Point mutations in a minibinder against a COG4639 predicted kinase

The binder covered a surface of the target, a COG4639 predicted kinase, made up of several helices and the loops between them. The starting design was a 65-residue minibinder with three helices. All structures and all effects on binding described here were computed rather than measured.

Target sequence: MNKLYVLVGIPGSGKSTWVANQRWDWSKTAVVSTDGLVEDYAKSVGKTYSEVFDEYMPTAVKLMAEQVQEARDAGKDIVWDQTSTTVASRAKKFKMLPDYQAIAVVFKTPDDEELRRRLRSRPGKVIPQRVIYQMKEHWQTPTLEEGFAEIWNT

Starting binder sequence: MEDEVEEAIEMMKRIKRLIRERRRRSRSERDKQIIEELPYILILFGKNIIDTDEAETLVKSALSQ

Folding the sequences together gives this model.
Amino acid sequence: MNKLYVLVGIPGSGKSTWVANQRWDWSKTAVVSTDGLVEDYAKSVGKTYSEVFDEYMPTAVKLMAEQVQEARDAGKDIVWDQTSTTVASRAKKFKMLPDYQAIAVVFKTPDDEELRRRLRSRPGKVIPQRVIYQMKEHWQTPTLEEGFAEIWNT
Amino acid sequence: MEDEVEEAIEMMKRIKRLIRERRRRSRSERDKQIIEELPYILILFGKNIIDTDEAETLVKSALSQ
Repeated sequence: MNKLYVLVGIPGSGKSTWVANQRWDWSKTAVVSTDGLVEDYAKSVGKTYSEVFDEYMPTAVKLMAEQVQEARDAGKDIVWDQTSTTVASRAKKFKMLPDYQAIAVVFKTPDDEELRRRLRSRPGKVIPQRVIYQMKEHWQTPTLEEGFAEIWNT
Repeated sequence: MEDEVEEAIEMMKRIKRLIRERRRRSRSERDKQIIEELPYILILFGKNIIDTDEAETLVKSALSQ
């Protein structure tokens, strides 16, 4: 039975670093993520993210769905690289991959000072504190009752 | 899978419409707060950092306050 690793963490919690530090066998594991694709497209056509947003956004969502299907067709384990902070969000991923054994990989939220430091390294405006607060407020810690076989705390 | 993609696209359109409507009527501190927050929620959603359910939750929270 293939494994679905559902990453659980707000932006800036260290998901991408954790994925990069694992010793994945890429013949057996796929990372599903579209983070950065819109920016890469904007750069290729000499525009900003804002200038291409409407044009590219339907494509990014479709590409993520294709990444999932390609990994499933290839019989690979899947690393799902989104925030996935709520039970409802995670349930949709189970519904899309019902034959996979789900594993939660939970990332601690850094304290506010460290989180601001990590998020300020990005170009553009800083995410409003109230948006971050609301993500923390809606956080639902993964449980085995949801359908996870394992919960890994990083 | 096709249903989830269509749902996401419709949610993105809804958020863009909400931003435009509040900018046209922007007179209250609540409207100013919403105009500050919704564009960033749209960015997170547009990059697929958050999914449709998370985006809907954040939009509802922004509008309810």

Binder helix 1 lay along the target from Asp54 to Val68. Helix 2 reached the target's Lys125–Pro128 loop, while helix 3 and the turn before it met the Gln82–Thr85 loop and the helix carrying Gln134 and His138. Each candidate was compared with the parent sequence, the best design up to that point. Mutated residues always belong to the binder, and the partners they touched belong to the target.

Candidate 1. D51G/E54S replaced two acids. Asp51 had hydrogen-bonded to Ser89 and formed a salt bridge with Lys93, and Glu54 had hydrogen-bonded to the Thr83–Thr85 stretch. Predicted binding was weaker, and the starting design remained the parent. Gly51 and Ser54 only grazed the target, and binder Ile49 lost a hydrogen bond to Thr83. The small replacements probably could not reach these polar partners, although neither could be blamed alone.

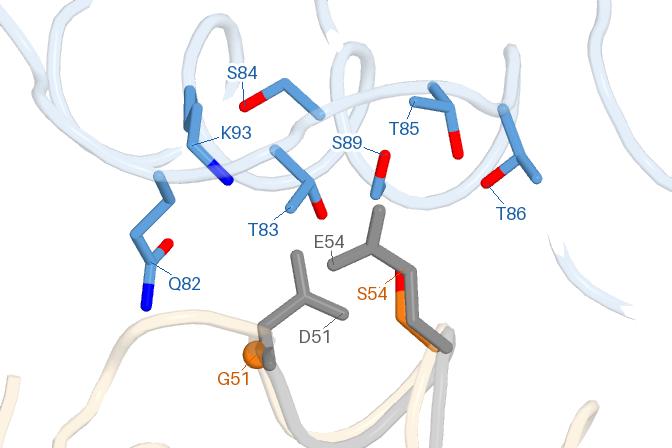
D51G/E54S near target Gln82–Thr86, Ser89 and Lys93, with old side chains in gray, new ones in orange and target residues in blue. Each close-up shows one of several predicted models, with close polar atoms joined by dashes; some don't hold up in repeat predictions, and the text doesn't count them.

Candidate 2. E7A/E36R altered Glu7, which formed a salt bridge with Lys92, and Glu36, which brushed Pro128. Computed binding hardly moved, and the parent was kept. Ala7 had no stable partner, and Arg36 stayed at the margin of Pro128. The Glu7 salt bridge appeared dispensable, perhaps because binder Asp53 also paired with Lys92.

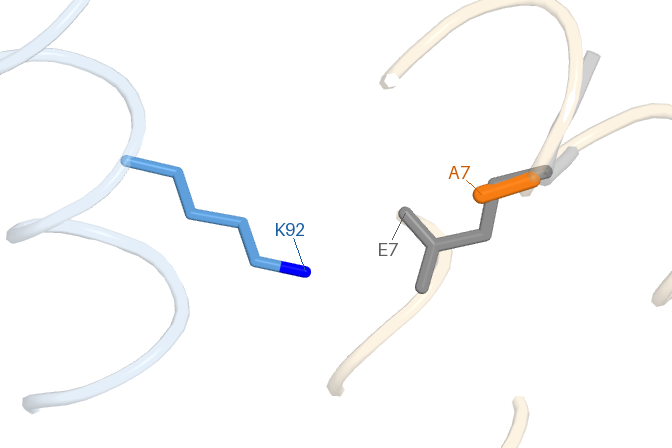
E7A beside target Lys92.

Candidate 3. L44E/E54V changed Leu44, in light contact with Pro11, Ile127, Val131 and Met135, and Glu54, the partner of Thr83–Thr85. The pair was predicted to impair binding severely and was dropped. No reliable bound arrangement emerged, so new contacts could not be assigned. A charge among nonpolar residues and a valine unable to hydrogen-bond through its side chain were both plausible causes.

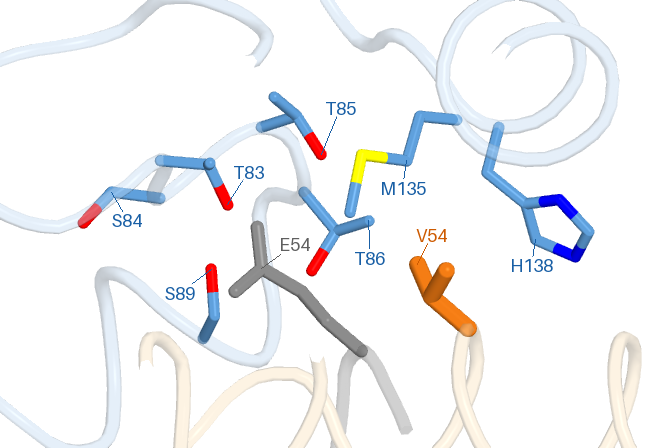
E54V with target Thr83–Thr86, Ser89, Met135 and His138.

Candidate 4. T57I/S61A lay in helix 3, where Thr57 rested on His138 and Ser61 hydrogen-bonded to Gln134 and His138. The candidate was predicted to bind more tightly and became the parent sequence. Ile57 still lay against His138. Ala61 gave up the serine's side-chain hydrogen bonds but kept its packing on Gln134 and a backbone bond to Arg130. Greater nonpolar burial and alanine's preference for helices may have outweighed that loss, but the two mutations were not tested separately.

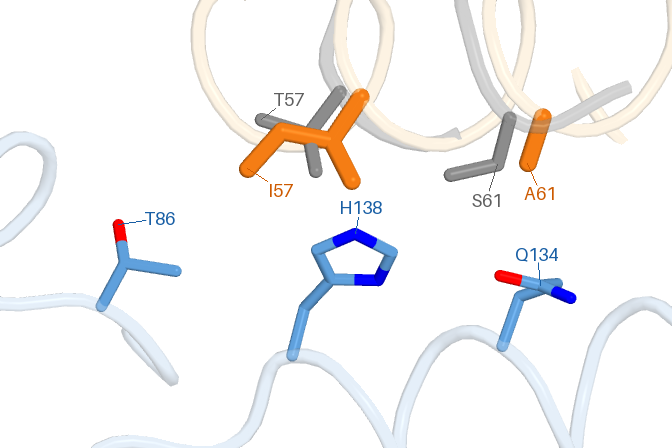
T57I/S61A with target Thr86, Gln134 and His138.

Candidate 5. Y40W/I49T exchanged Tyr40, which lay on Lys125, Val126 and Pro128, and Ile49, whose backbone hydrogen-bonded to Thr83. Predicted binding was essentially unchanged, and neither mutation was retained. Trp40 added a contact with Ile127, while binder Lys16 lost a hydrogen bond to target Asp54. Thr49 preserved the Thr83 bonds, as expected for interactions made by the main chain.

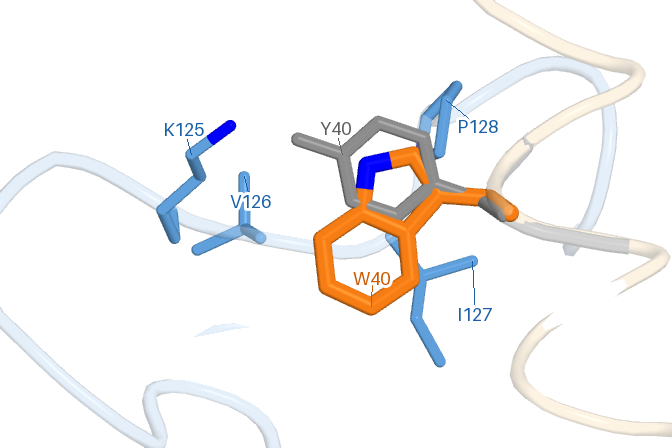
Y40W against target Lys125–Pro128.

Candidate 6. P39E/Y40W combined the same change at Tyr40 with replacement of Pro39, a helix 2 residue without a stable target partner. Computed binding went up, and both mutations entered the parent sequence. Trp40 now spread across Leu119–Ser121 as well as Lys125–Pro128 and hydrogen-bonded to the Val126 backbone, whereas binder Glu39 only skimmed Lys125. Since Y40W had brought no gain alongside I49T, removing a helix-distorting proline may have let the large ring settle more fully.

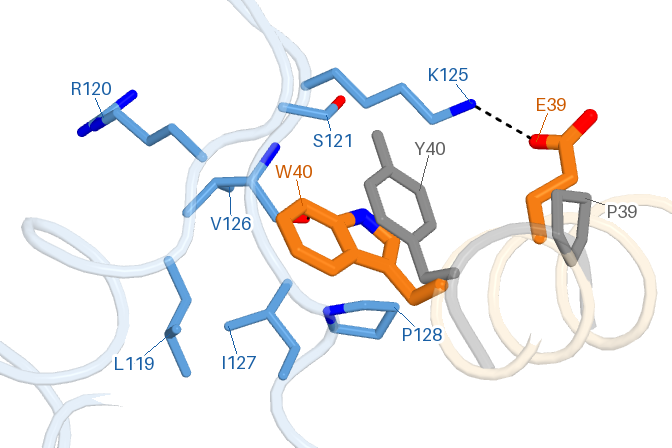
P39E/Y40W with target Leu119–Ser121 and Lys125–Pro128.

Candidate 7. I43R/I49T replaced Ile43, which grazed Phe53 and Ser121, and Ile49, which touched Pro11 and bonded to Thr83. The pair was predicted to leave binding about the same, so the parent stood. Arg43 came near target Glu39 and Tyr49 without forming a salt bridge. Thr49 lost Pro11 but held Thr83, suggesting that the backbone mattered more there than the side chain.

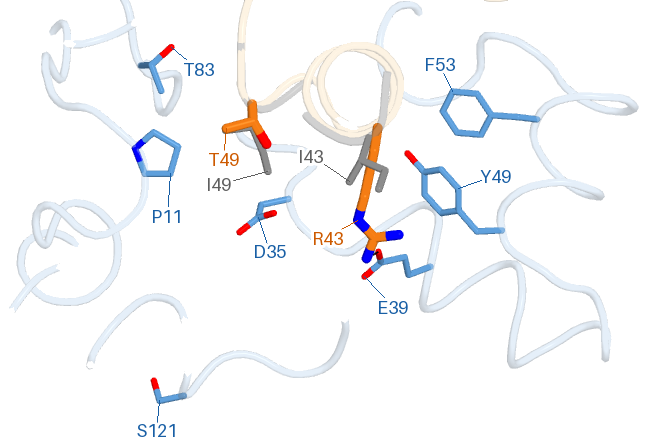
I43R/I49T with target Pro11, Asp35, Glu39, Tyr49, Phe53, Thr83 and Ser121.

Candidate 8. R22Y/I49T paired the same change at Ile49 with one at Arg22, a helix 1 residue with no lasting target contact. No appreciable change in binding was predicted, and the candidate was set aside. Tyr22 also stayed clear of the target. Thr49 kept both Pro11 and Thr83, consistent with one branched side chain standing in for another.

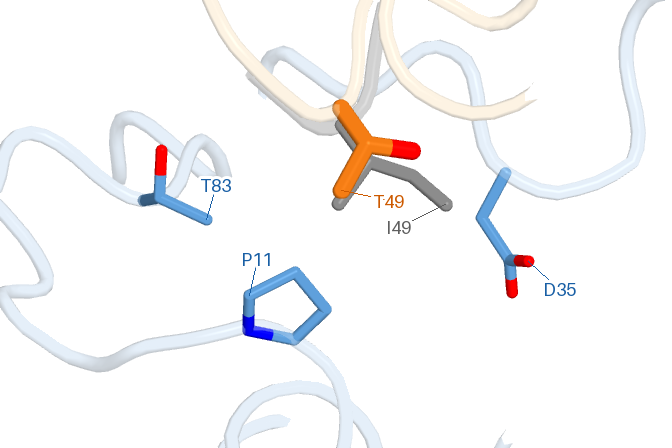
I49T with target Pro11, Asp35 and Thr83.

Candidate 9. I9L/I49T changed Ile9, which rested on Pro58, again together with Ile49 beside Pro11 and Thr83. Computed binding stayed level with the parent, which was retained. Both new residues reproduced the old contacts. The Pro58 patch seemed to accept either shape of aliphatic side chain.

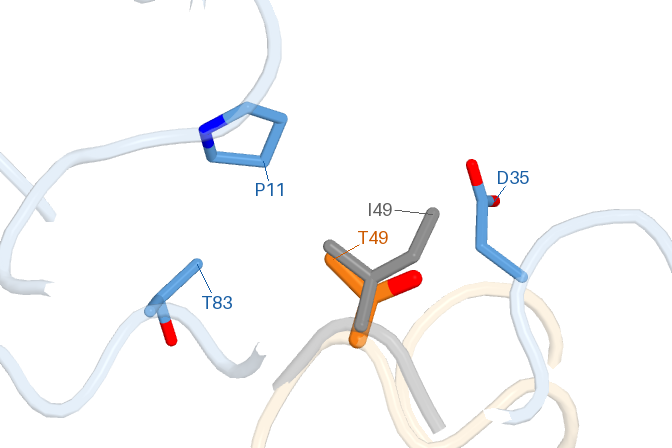
I49T beside target Pro11, Asp35 and Thr83.

Candidate 10. M12I/N48G altered Met12, which lay against Met57 and Pro58, and Asn48, which touched Thr34 and Val61 and bonded to Gln82 through both side chain and backbone. Predicted binding was similar, and the parent did not change. Ile12 kept only Met57, and Gly48 only the backbone bond. Binder Lys47 gained a backbone hydrogen bond and a salt bridge with Asp35, which may have offset the losses.

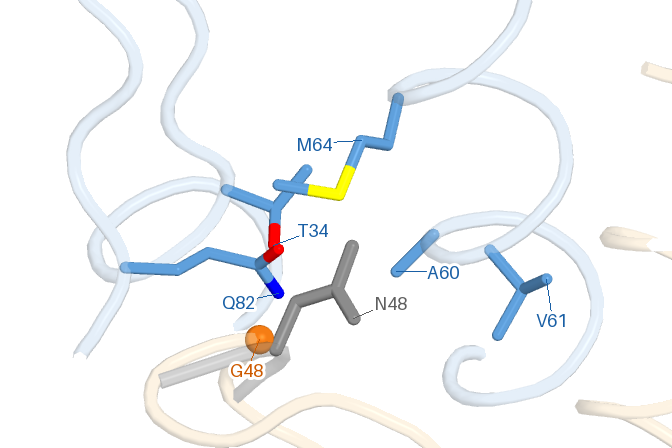
N48G with target Thr34, Ala60, Val61, Met64 and Gln82.

Candidate 11. W40F/D51E changed Trp40, spread over Leu119–Ser121 and Lys125–Pro128, and Asp51, the partner of Ser89 and Lys93. These mutations were predicted to weaken binding and were discarded. Phe40 touched only Ser121, Ile127 and Pro128 and could not donate the hydrogen bond to Val126. Glu51 kept Lys93 but lost Ser89, and nearby binder Asp53 parted from Lys92. The longer acid may have disturbed this polar cluster, though its effect could not be separated from that of the smaller ring.

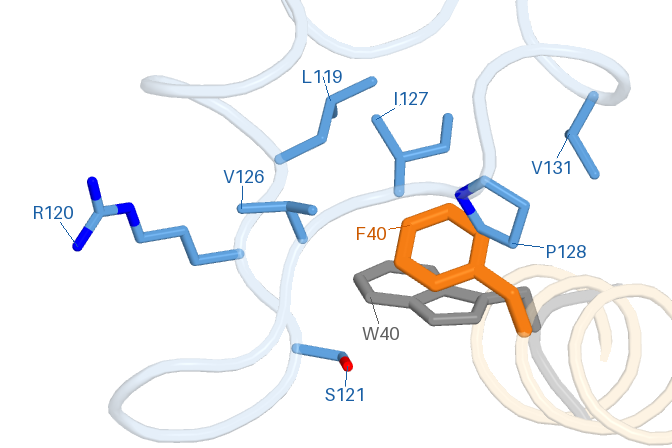
W40F with target Leu119–Ser121, Val126–Pro128 and Val131.

Candidate 12. E37K/E54K reversed two charges. Glu37 had lain against Pro128 and Val131 and formed a salt bridge with Arg130, and Glu54 had bonded to Thr83–Thr85. Computed binding fell sharply, and the parent was kept. The complex could not be modelled with confidence. Lys37 would be expected to repel Arg130, and Lys54 could not accept the loop's hydrogen bonds, so either might have been responsible.

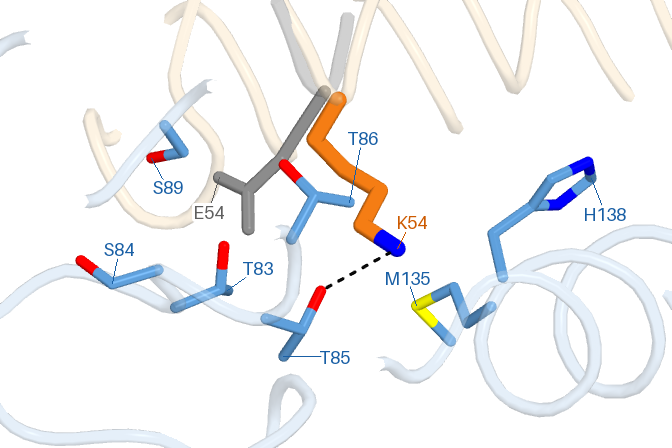
E54K with target Thr83–Thr86, Ser89, Met135 and His138.

Candidate 13. K32E/N48G replaced Lys32, which had no persistent partner, and Asn48, beside Thr34, Val61 and Gln82. The predicted effect on binding was negligible, and neither mutation was carried forward. Glu32 remained off the interface. Gly48 again kept its backbone bond to Gln82 while binder Lys47 bonded to the Asp35 backbone, suggesting that the turn could adjust to a missing side chain.

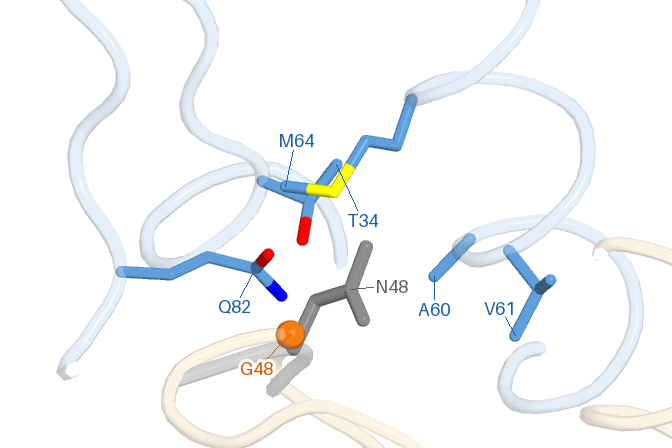
N48G near target Thr34, Ala60, Val61, Met64 and Gln82.

Candidate 14. W40V/Q65Y exchanged Trp40, with its broad footprint between Leu119 and Pro128, and the terminal Gln65, which lay on Arg130. The candidate was predicted to bind about as well as the parent and did not replace it. Val40 touched only Lys125, Ile127 and Pro128, and Tyr65 stayed on Arg130. Binder Ile43 and Leu44 picked up Lys125 and Ile127, respectively, perhaps compensating. A large ring at position 40 thus appeared not to be essential.

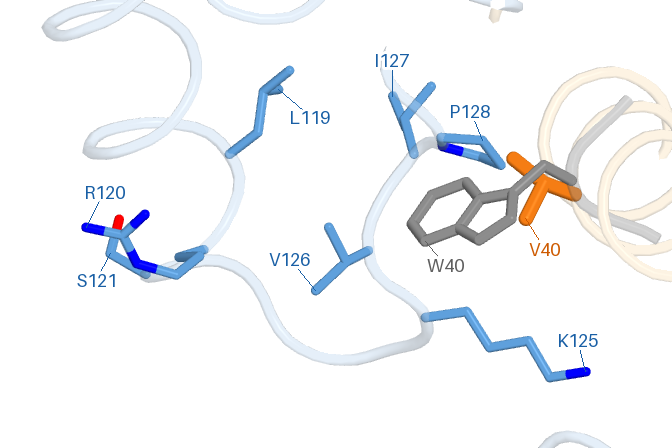
W40V with target Leu119–Ser121 and Lys125–Pro128.

Candidate 15. E36M/A61L altered Glu36, which lay on Pro128, and Ala61, which sat against Gln134 with its backbone bonded to Arg130. Predicted binding was weaker, so the parent stood. Met36 still touched Pro128, and Leu61 kept the old contacts and added His138. The contacts alone did not explain the decline. Because position 36 had earlier tolerated arginine, crowding by Leu61 was a reasonable but unproven cause.

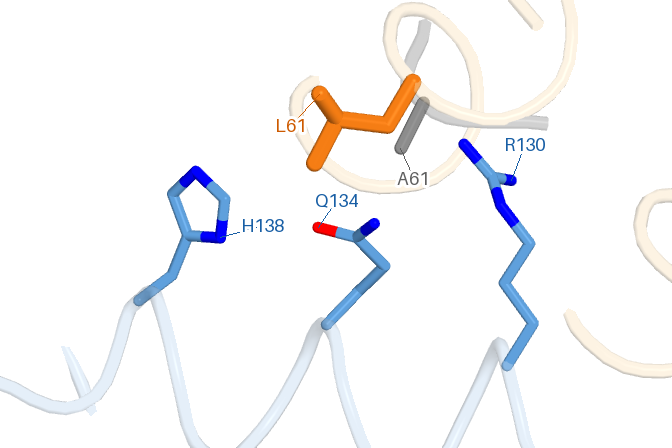
A61L with target Arg130, Gln134 and His138.

Candidate 16. M12L/D53H changed Met12, on Met57 and Pro58, and Asp53, which formed a salt bridge with Lys92. Computed binding showed no clear shift, and the pair was not adopted. Leu12 retained Met57 alone. His53 left Lys92 to hydrogen-bond with Thr86 and touch Ala88, apparently an even trade.

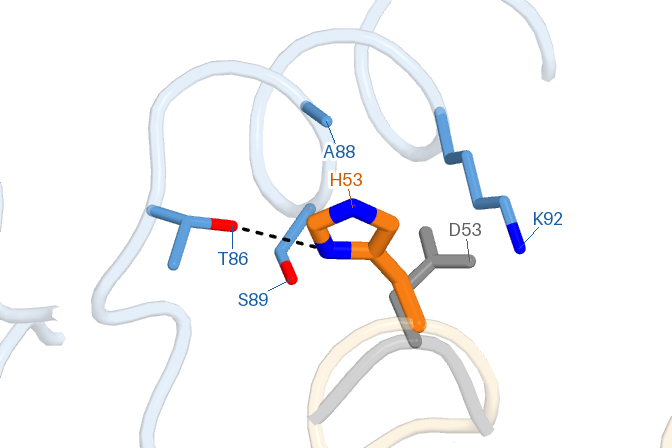
D53H with target Thr86, Ala88, Ser89 and Lys92.

Candidate 17. L44Y/E54N replaced Leu44, which touched Pro11, and Glu54, which bonded to Thr83 and Thr85 and to the Ser84 and Thr85 backbone. Binding was predicted to hold steady, and the parent remained. Tyr44 stayed on Pro11, and Asn54 lost the bonds to the backbone but kept those to both threonines. Serine had failed to make these bonds, and valine and lysine cannot accept them, so hydrogen bonding to the threonines seemed more important than negative charge.

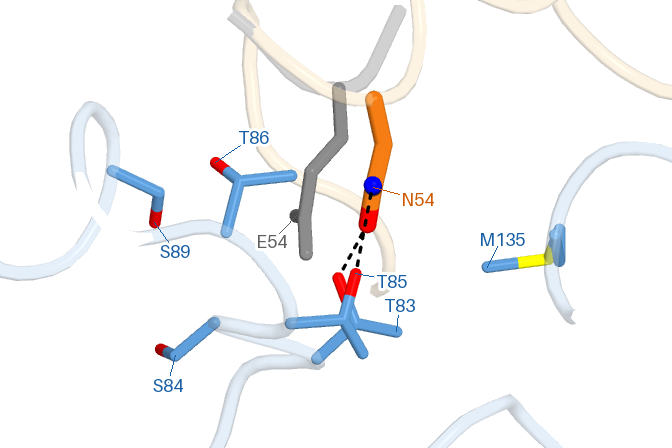
E54N with target Thr83–Thr86, Ser89 and Met135.

Candidate 18. W40E/N48Y changed Trp40, across Leu119–Ser121 and Lys125–Pro128, and Asn48, beside Thr34, Val61 and Gln82. Predicted binding matched that of the parent closely, and the candidate was not taken further. Glu40 reached only Ile127 and Pro128. Tyr48 lay against Ala60, Val61, Met64 and Gln82 and kept the backbone bond, so added nonpolar burial there may have balanced the loss of the tryptophan.

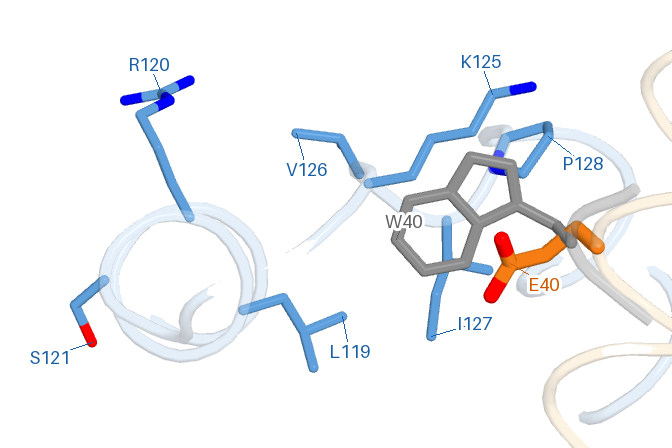
W40E with target Leu119–Ser121 and Lys125–Pro128.

Candidate 19. K47R/D53Y altered Lys47, which formed a salt bridge with target Glu39, touched target Tyr49 and bonded to Thr34 through its backbone, and Asp53, the partner of Lys92. Computed binding was little affected, and the parent was retained. Arg47 kept only the backbone bond, while Tyr53 rested on Ala88 and Lys92. Neither salt bridge appeared necessary, possibly because exposed ion pairs gain little over contact with water.

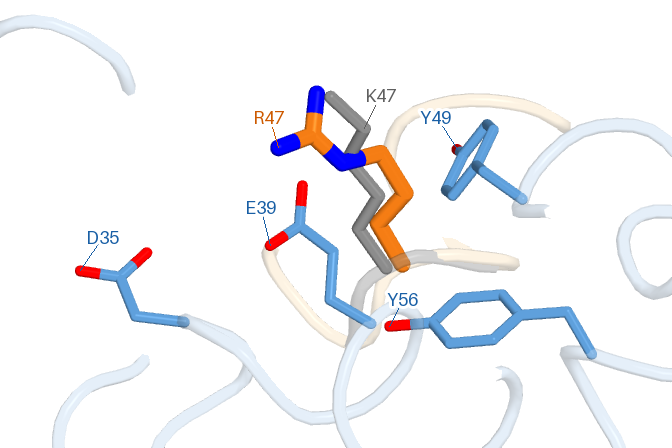
K47R with target Asp35, Glu39, Tyr49 and Tyr56.

The best design overall was candidate 6, which carried P39E/Y40W/T57I/S61A. Its interface was modelled with confidence, and it was predicted to bind more tightly than the starting design.

Final binder sequence: MEDEVEEAIEMMKRIKRLIRERRRRSRSERDKQIIEELEWILILFGKNIIDTDEAEILVKAALSQ

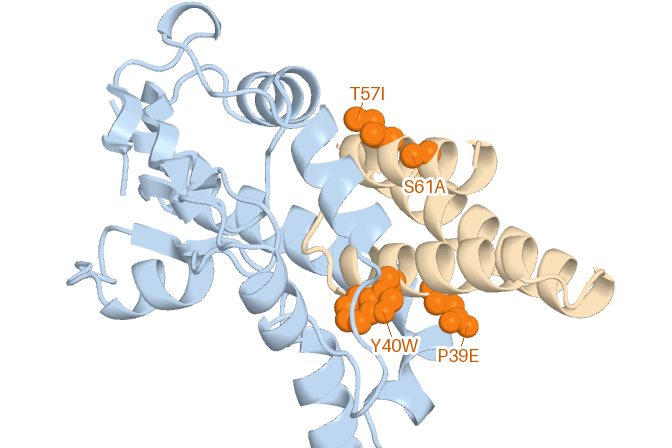
The final complex, with the target in pale blue, the binder in pale orange and the side chains that differ from the start as orange spheres.

The predictions favored a polar core at the target's Gln82–Thr85 loop, flanked by nonpolar packing. Binder position 54 was best served by a side chain able to accept hydrogen bonds from Thr83 and Thr85, either glutamate or asparagine. Aspartate suited position 51, where it reached both Ser89 and Lys93. Binder positions 47 to 49 held Thr34, Gln82 and Thr83 through their backbone and tolerated other side chains.

Around this core, the predictions favored isoleucine at binder position 57 with alanine at 61, facing His138 and Gln134. They also favored glutamate in place of proline at 39 with tryptophan at 40, although smaller residues at 40 were tolerated in some pairings. Aliphatic residues at 9 and 12 suited the target's Met57–Pro58 patch, while the salt bridges from binder positions 7, 47 and 53 appeared optional.

The changes to avoid, each seen only within a pair predicted to weaken binding, were serine, valine or lysine at binder position 54, glycine or glutamate at 51, lysine at 37 opposite Arg130, an acid at 44 and bulky leucine at 61. Their partners phenylalanine at 40 and methionine at 36 were less suspect, because those positions accepted very different side chains.